# Mutating a minibinder against citrate lyase holo-[acyl-carrier protein] synthase

Our target is citrate lyase holo-[acyl-carrier protein] synthase from Enterococcus asini.

Here is the target's sequence: MSSQVFQGTPVGLSEMLQVREERAKIQGELLATQPDGALLSVTLNIPGPVKTSPMIQEVFCQVKERLLDVLTTPQPLATLSRNLVTGNEFYALFALSPEVLKGRMMTFETEYPLGRLLDLDVVFLKEGKLTGISRQDLGAAPRKCLLCGQEAKACGRSRRHSVAELQEHITTLIERNQQDG

And here is the 67-residue binder we start from: QESDLARMRRAYDLYERLLAELRRGGSPRARRLLRWLIEQFEDAAYFSDDADIAREIVERARRALRR

Predicted starting complex, target first:
């Protein structure tokens, strides 16, 4: 019974593949303006074909506000938002090392109530090539599964949880967050 | 070195061509290539950050084979 959160337009594989290609292009273009900097690229981990809805859009706006509240020293050099049927996207370019930005984003993910829904990618240019930085690059443990506490990638690989199960849990998290404010 | 995203684009394009061939009556070759596609991407899908896209390609190929 997750219909309100997932009341939106379903998207197909072609659209999702195209948007992933567009995100990579956007990341490269933004980093080209500050080749020594780091880029925060933010989406929500939304299972299933409906990637956004009015409720999900409201959550994403809240996420952006919270991120900007903690990312003030330094302020971003540039930001970009896209609110697409394929999902909500936020980009913020910083004059920071990738390691410092990633560390701050791992802290944010832990402290924010909806942090487990976030995909907080930190990307940078390494020898001119778009490169991501991982938790493991900083010696941190991998992210845990939203439902069971196992490593998120291993849990997803085993297909332990159905799309409907994941959607129901996400609905509960979002509704709980809205009641708490 | 080819990125995971580029590999997924090529897999999607191959899937679309093979699906079109199946719709026109199909062939043993098209079915063999779809089975090959599943094999090539099933392991890679579990080690990729774009695992959702890779998983969907594999599932679509499996559905096409059941037709």
């Amino acid at each position: 019974m997750s219909s309100q959160v997932f009341q939106g337009t379903p998207v197909g594989l072609s659209e999702m593949l195209q948007v992933r290609e567009e995100r990579a292009k956007i990341q490269g273009e933004l980093l080209a303006t500050q080749p020594d900097g780091a880029l925060l690229s933010v989406t929500l981990n939304i299972p299933g074909p409906v990637k956004t809805s009015p409720m999900i859009q409201e959550v994403f706006c809240q996420v952006k506000e919270r991120l900007l509240d903690v990312l003030t020293t330094p302020q971003p050099l540039a930001t970009l938002s896209r609110n697409l049927v394929t999902g909500n996207e936020f980009y913020a370019l910083f004059a920071l090392s990738p390691e410092v930005l990633k560390g701050r984003m791992m802290t944010f993910e832990t402290e924010y109530p909806l942090g487990r829904l976030l995909d907080l990618d930190v990307v940078f240019l390494k020898e001119g090539k778009l490169t991501g930085i991982s938790r493991q690059d900083l010696g941190a443990a991998p992210r845990k599964c939203l439902l069971c506490g196992q490593e998120a990638k291993a849990c997803g690989r085993s297909r332990r949880h159905s799309v409907a199960e994941l959607q129901e849990h996400i609905t509960t998290l979002i509704e709980r967050n809205q009641q708490d404010g | 070195q080819e990125s995971d995203l580029a590999r997924m684009r090529r897999a999607y394009d191959l899937y679309e061509r093979l699906l079109a061939e199946l719709r026109r009556g199909g062939s043993p070759r098209a079915r063999r290539l779809l089975r090959w596609l599943i094999e090539q991407f099933e392991d890679a899908a579990y080690f990729s950050d774009d695992a959702d896209i890779a998983r969907e390609i594999v599932e679509r190929a499996r559905r096409a084979l059941r037709r």

Every structure we discuss, and every gain, loss or tie in binding, is a computational estimate rather than a measurement.

## Glu56 to Leu

Let's begin in the binder's third helix, where Glu56 rests against the target's Leu13, and mutate it to Leu. This mutation is expected to strengthen the complex, so the variant becomes our incumbent, the best design so far and the one we build on.

Leu56 touches the same Leu13, and elsewhere the binder's Phe47 picks up a contact with the target's Ala152. A hydrocarbon side chain is probably a better neighbor for leucine than a carboxylate, which prefers to stay in water.

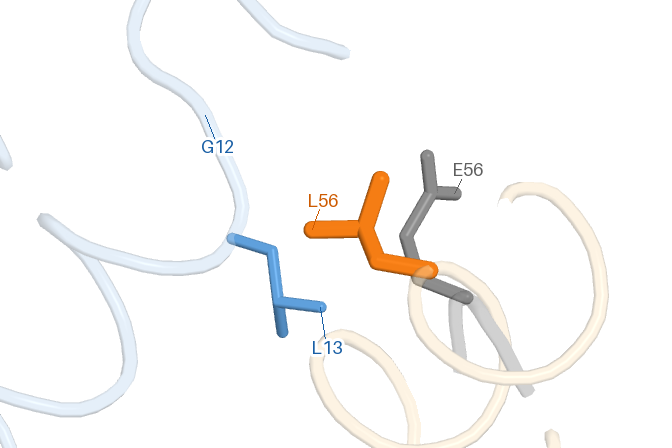
Glu56 to Leu beside the target's Gly12 and Leu13, with the old side chain in gray, the new one in orange and target residues in blue. The close-ups each come from a single predicted structure, whose polar contacts are dashed; only those that persist from model to model count as bonds in the text.

## Leu5 to Gln and Asp50 to Val

The binder's Leu5, in the first helix, lies against the target's Arg20 and Glu21, while Asp50, in the third, forms a salt bridge with that same arginine. We change Leu5 to Gln and Asp50 to Val. Applied to the incumbent, the pair strongly disfavors binding in the prediction.

No reliable bound arrangement emerges. Arg20 may need both its nonpolar cover and its charge partner, but we cannot divide the blame.

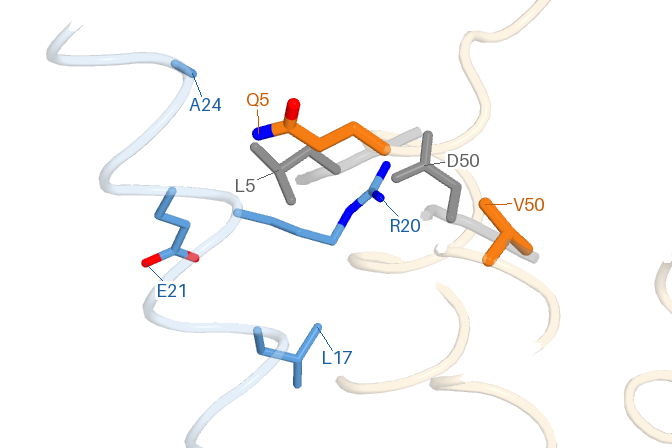
Leu5 to Gln and Asp50 to Val, with the target's Leu17, Arg20, Glu21 and Ala24.

## Arg60 to Asp

Arg60, in the binder's third helix, only grazes the target's Gly12 and Leu13. With Arg60 to Asp, we have a variant predicted to bind far more weakly than the incumbent.

Its position on the target becomes uncertain. So light a contact hardly explains this, though reversing the charge could disturb the binder's own helix.

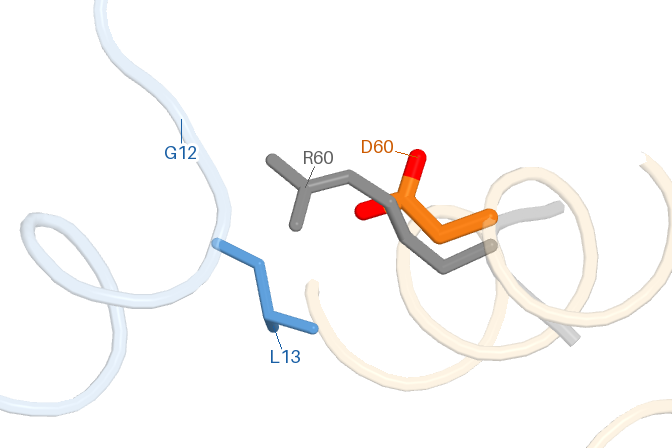
Arg60 to Asp near the target's Gly12 and Leu13, with the variant overlaid on the earlier design's pose.

## Ala45 to Asp

Now to a binder loop, where Ala45 has no lasting contact with the target. What does Ala45 to Asp mean for complex formation? By the computation, about no difference, and the incumbent stays.

Asp45 brushes the target's Ala152, while the binder's Phe47 loses its contact there. The new charge apparently finds no partner.

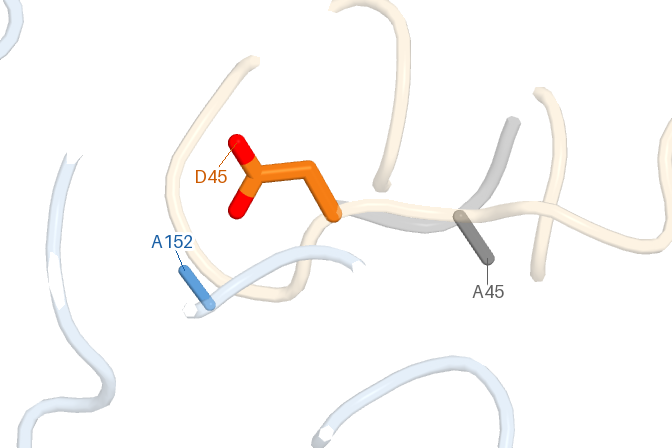
Ala45 to Asp by the target's Ala152, with the old binder overlaid on the new pose.

## Ala45 to Asp and Asp49 to Ile

Take Ala45 to Asp again, this time with Asp49 to Ile in the third helix. The binder's Asp49 leans on the target's Arg20 and pairs with Arg23, but it also sits near the target's Asp119, a like charge. Once both mutations are in, the design becomes a much tighter binder in the model, and our new incumbent.

Ile49 lies against the target's Met16 and Arg20. Asp45 now meets the target's Lys153 and forms a salt bridge with Arg157, and the binder's Ser48 gains a hydrogen bond to Asp119. Since Asp45 alone made little difference, Ile49 seems to tip the balance, perhaps by adding nonpolar contact and removing a repulsion so that the loop can settle. We don't know what it would do without Asp45.

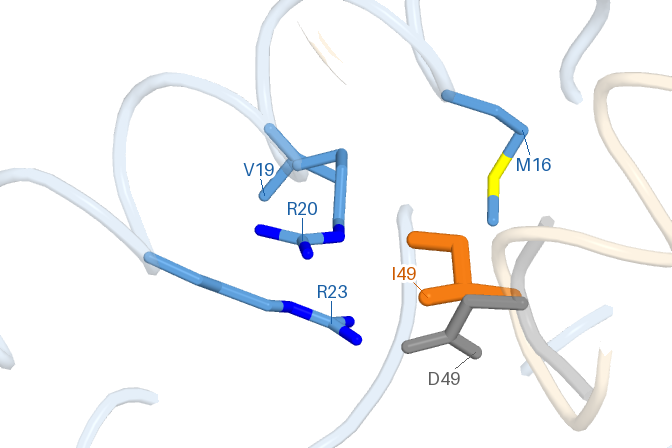
Asp49 to Ile among the target's Met16, Val19, Arg20 and Arg23.

## Phe47 to Trp

In the same binder loop, Phe47 now sits against the target's Arg143 and Lys153. Phe47 to Trp is expected to weaken the complex, so we keep the incumbent.

Tryptophan retains both contacts and adds the target's Ala152, so the contacts don't explain the loss. The larger ring may simply fit less comfortably.

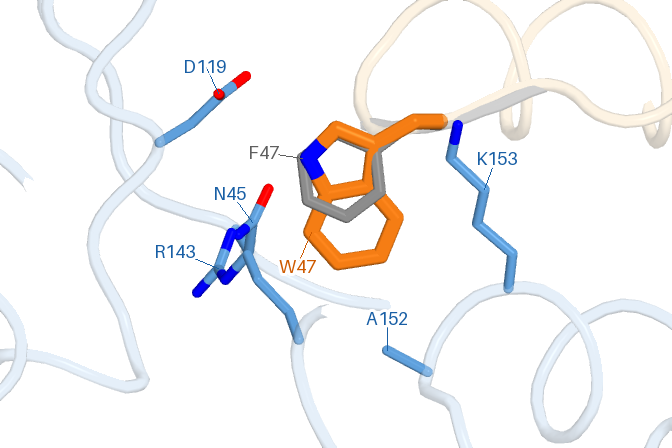
Phe47 to Trp, with the target's Asn45, Asp119, Arg143, Ala152 and Lys153.

## Asp52 to Met

The binder's Asp52, in the third helix, makes a salt bridge with the target's Lys51. Applied to the incumbent, Asp52 to Met heavily disfavors predicted binding.

Methionine touches the target's Met16 and Lys51, but it cannot pair with the lysine's charge. The added packing seems a poor trade for that salt bridge.

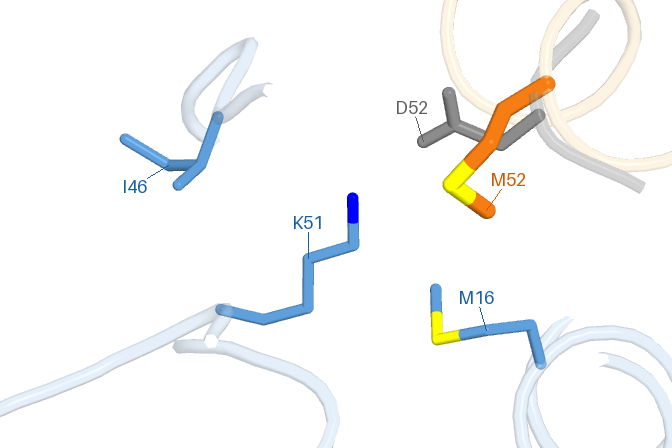
Asp52 to Met, with the target's Met16, Ile46 and Lys51.

## Ile53 to Val and Arg62 to His

Next door, the binder's Ile53 nestles against the target's Met16, Leu17 and Arg20. Farther along the helix, Arg62 lies near another positive charge, the target's Arg159. We evaluate Ile53 to Val together with Arg62 to His, and the variant is computed to bind far more weakly than the incumbent.

The model cannot place it with confidence. Histidine might ease the repulsion while valine gives up packing, but this variant alone cannot separate their effects.

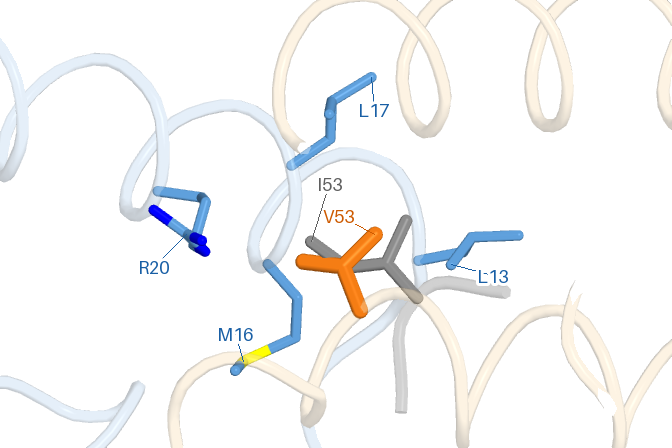
Ile53 to Val, with the target's Leu13, Met16, Leu17 and Arg20.

## Phe47 to Gln

Back to the binder's Phe47, lying against the target's Arg143 and Lys153. We try Phe47 to Gln, and the predicted consequence for complex formation is a large loss.

Glutamine keeps Lys153 but lets go of Arg143. It plausibly gives up the ring's broad surface without bringing a charge to compensate.

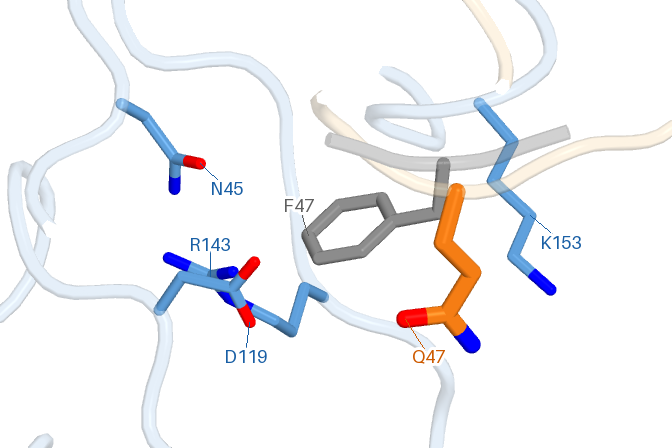
Phe47 to Gln, with the target's Asn45, Asp119, Arg143 and Lys153.

## Arg9 to Thr and Ala44 to Glu

Arg9, in the binder's first helix, lies along the target's Leu17 and forms a salt bridge with Glu21. Ala44, in the loop, just reaches the target's Arg157. Once we introduce Arg9 to Thr and Ala44 to Glu, the design becomes a far weaker binder in the model.

There is no trustworthy complex to inspect. Short, neutral threonine cannot replace arginine's salt bridge, which is one possible cause, but the glutamate could also be responsible.

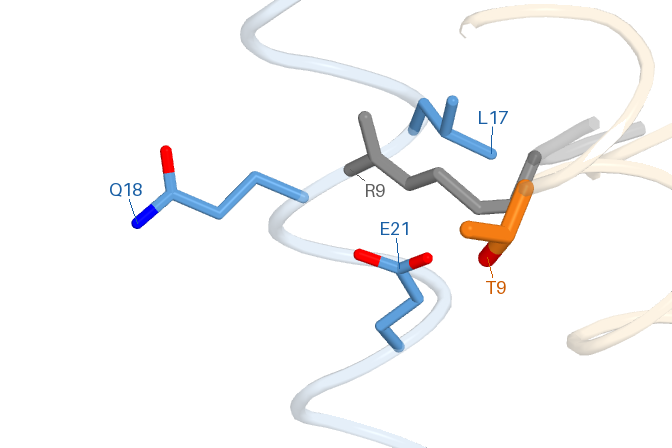
Arg9 to Thr near the target's Leu17, Gln18 and Glu21, with the variant overlaid on the earlier design's pose.

## Ile53 to Val

Now we make Ile53 to Val by itself, at the binder position that meets the target's Met16, Leu17 and Arg20. This mutation is expected to weaken the complex severely.

Again no dependable pose appears, so valine is enough to cause a large loss without His62. It is only one carbon smaller than isoleucine, which suggests a closely fitted site.

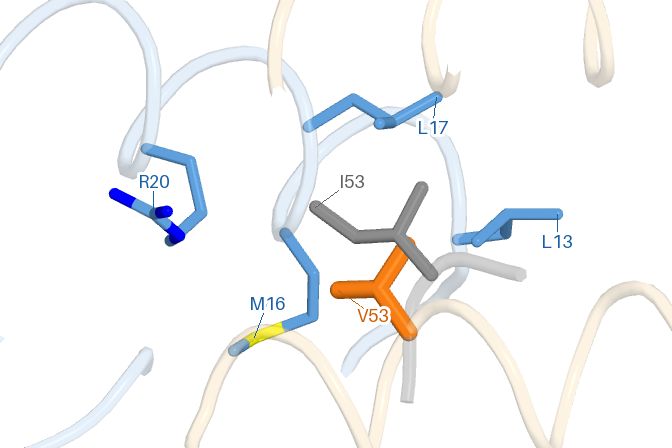
Ile53 to Val on its own, with the target's Leu13, Met16, Leu17 and Arg20.

## Ile53 to Ala

Staying with that binder residue and its three target neighbors, we try Ile53 to Ala. Applied to the incumbent, it sharply disfavors binding in the computation.

The docking is once more uncertain. Alanine suits a helix well, but its single methyl group presumably leaves the surface around the target's Met16 and Leu17 uncovered.

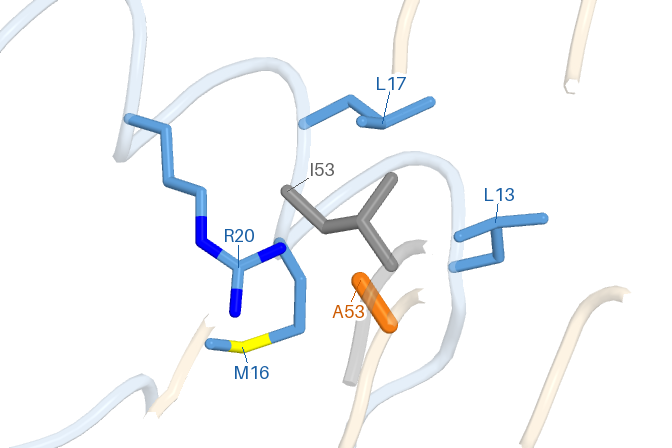
Ile53 to Ala, with the target's Leu13, Met16, Leu17 and Arg20.

## Leu56 to Glu

The binder's Leu56 rests on the target's Leu13, and Leu56 to Glu restores the starting residue. This variant is predicted to bind much more weakly than the incumbent.

Glutamate still touches Leu13, but the hydrogen bond from the binder's Ser48 to the target's Asp119 disappears. Both directions of the swap now point to a nonpolar preference here, one that may help seat the rest of the interface.

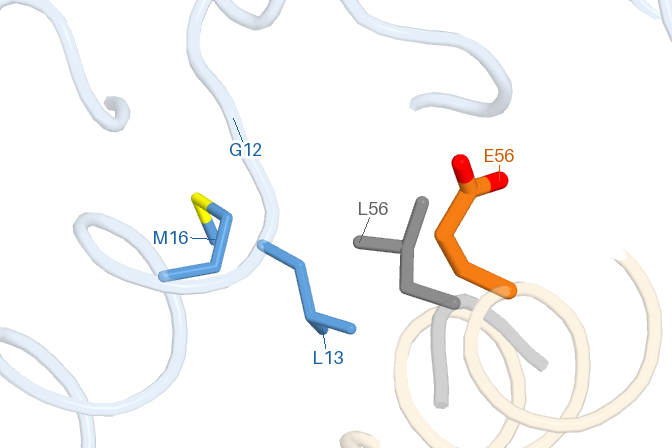
Leu56 to Glu, with the target's Gly12, Leu13 and Met16.

## Asp52 to Glu and Ile53 to Met

Here we change two binder neighbors: Asp52 to Glu, at the salt bridge with the target's Lys51, and Ile53 to Met, over the target's Met16, Leu17 and Arg20. The computed result for complex formation is a steep loss.

Both mutations preserve the general chemistry, yet no convincing pose remains. Length and branching may matter too, though we cannot say at which position.

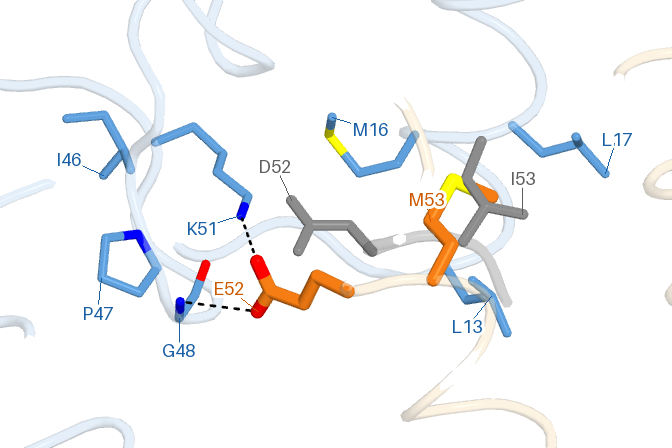
Asp52 to Glu and Ile53 to Met, with the target's Leu13, Met16, Leu17, Ile46, Pro47, Gly48 and Lys51.

## Tyr12 to Val and Arg60 to Asp

Tyr12, in the binder's first helix, covers the target's Leu13, Ser14 and Leu17, while the binder's Arg60 skims Gly12 and Leu13. With Tyr12 to Val and Arg60 to Asp, the design becomes a far weaker binder, as modelled.

It has no well-defined place on the target. Valine probably cannot cover what the ring does, but Asp60 gives a large loss on its own in an earlier design, so we learn little about Tyr12.

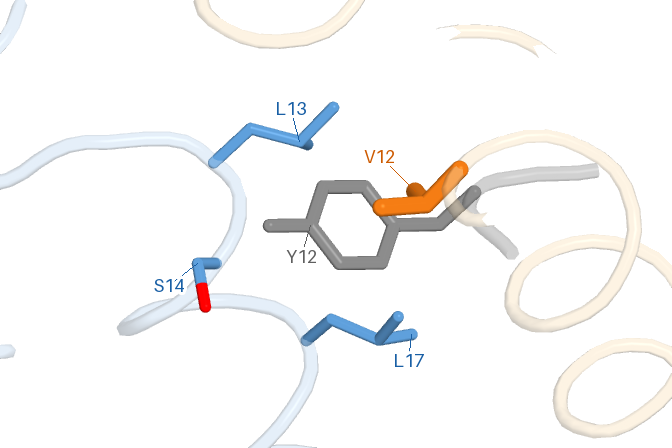
Tyr12 to Val, with the target's Leu13, Ser14 and Leu17.

## Met8 to Leu and Phe47 to Asp

Met8, in the binder's first helix, makes glancing contact with the target's Leu17, and the binder's Phe47 lies against Arg143 and Lys153. We change Met8 to Leu and Phe47 to Asp. Together they are expected to strengthen the complex, and this variant becomes the incumbent.

Leu8 touches Leu17 just as lightly. Asp47 gives up Arg143 but stays against Lys153 and forms a salt bridge with it. Charge pairing could supply what neutral glutamine cannot, although neither mutation is tested alone, so the credit belongs to the pair.

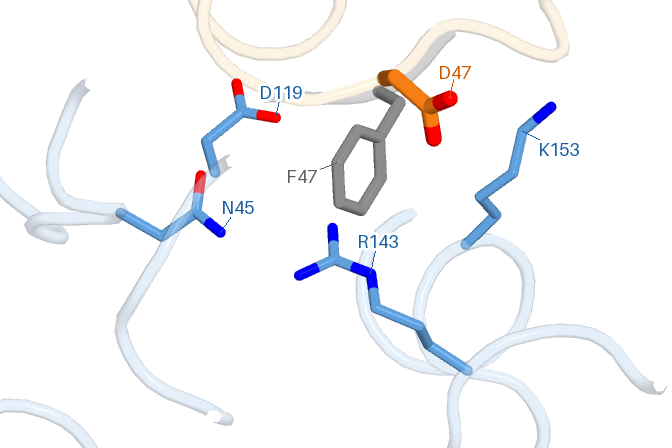
Phe47 to Asp, with the target's Asn45, Asp119, Arg143 and Lys153.

## The resulting design

That incumbent is our best design overall, predicted to bind far better than the start, with a confidently modelled interface. It carries Met8 to Leu, Ala45 to Asp, Phe47 to Asp, Asp49 to Ile and Glu56 to Leu.

Here is its sequence: QESDLARLRRAYDLYERLLAELRRGGSPRARRLLRWLIEQFEDADYDSIDADIARLIVERARRALRR

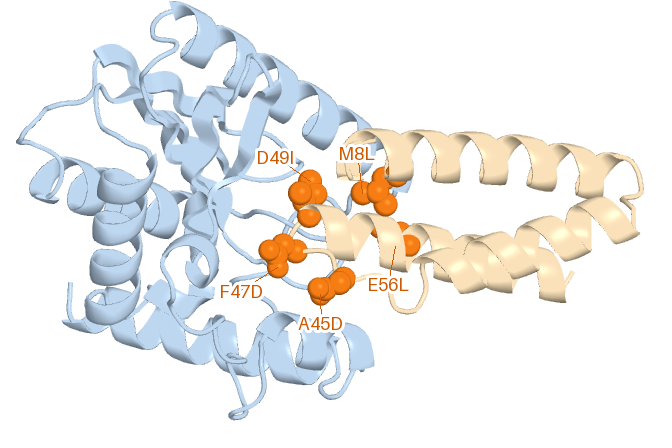
The whole final complex, with the target in pale blue, the binder in pale orange and the side chains that differ from the start as orange spheres.

## What this target wants from a binder

The predictions favor nonpolar cover for the target helix bearing Leu13, Met16, Leu17 and Arg20. On the binder, that means Ile49, Ile53 and Leu56, accompanied by Leu5, Tyr12 and Ile57, whose individual contributions remain untested.

Around that patch, they favor complementary charges. The binder's Asp45 and Asp47 face the target's Lys153, with Asp45 also reaching Arg157. Binder Asp50 pairs with target Arg20, Asp52 with Lys51, Glu59 with Arg159 and Arg9 with Glu21, while Ser48 hydrogen-bonds to the target's Asp119.

On the binder, the predictions argue against shrinking Ile53, trading Asp52 for methionine, placing an acid at 56 or 60, and using tryptophan or glutamine at 47. They also favor isoleucine over aspartate at 49, at least with Asp45 present. And an extra contact is no guarantee: the modelled gains come with side chains whose chemistry matches the surface they meet.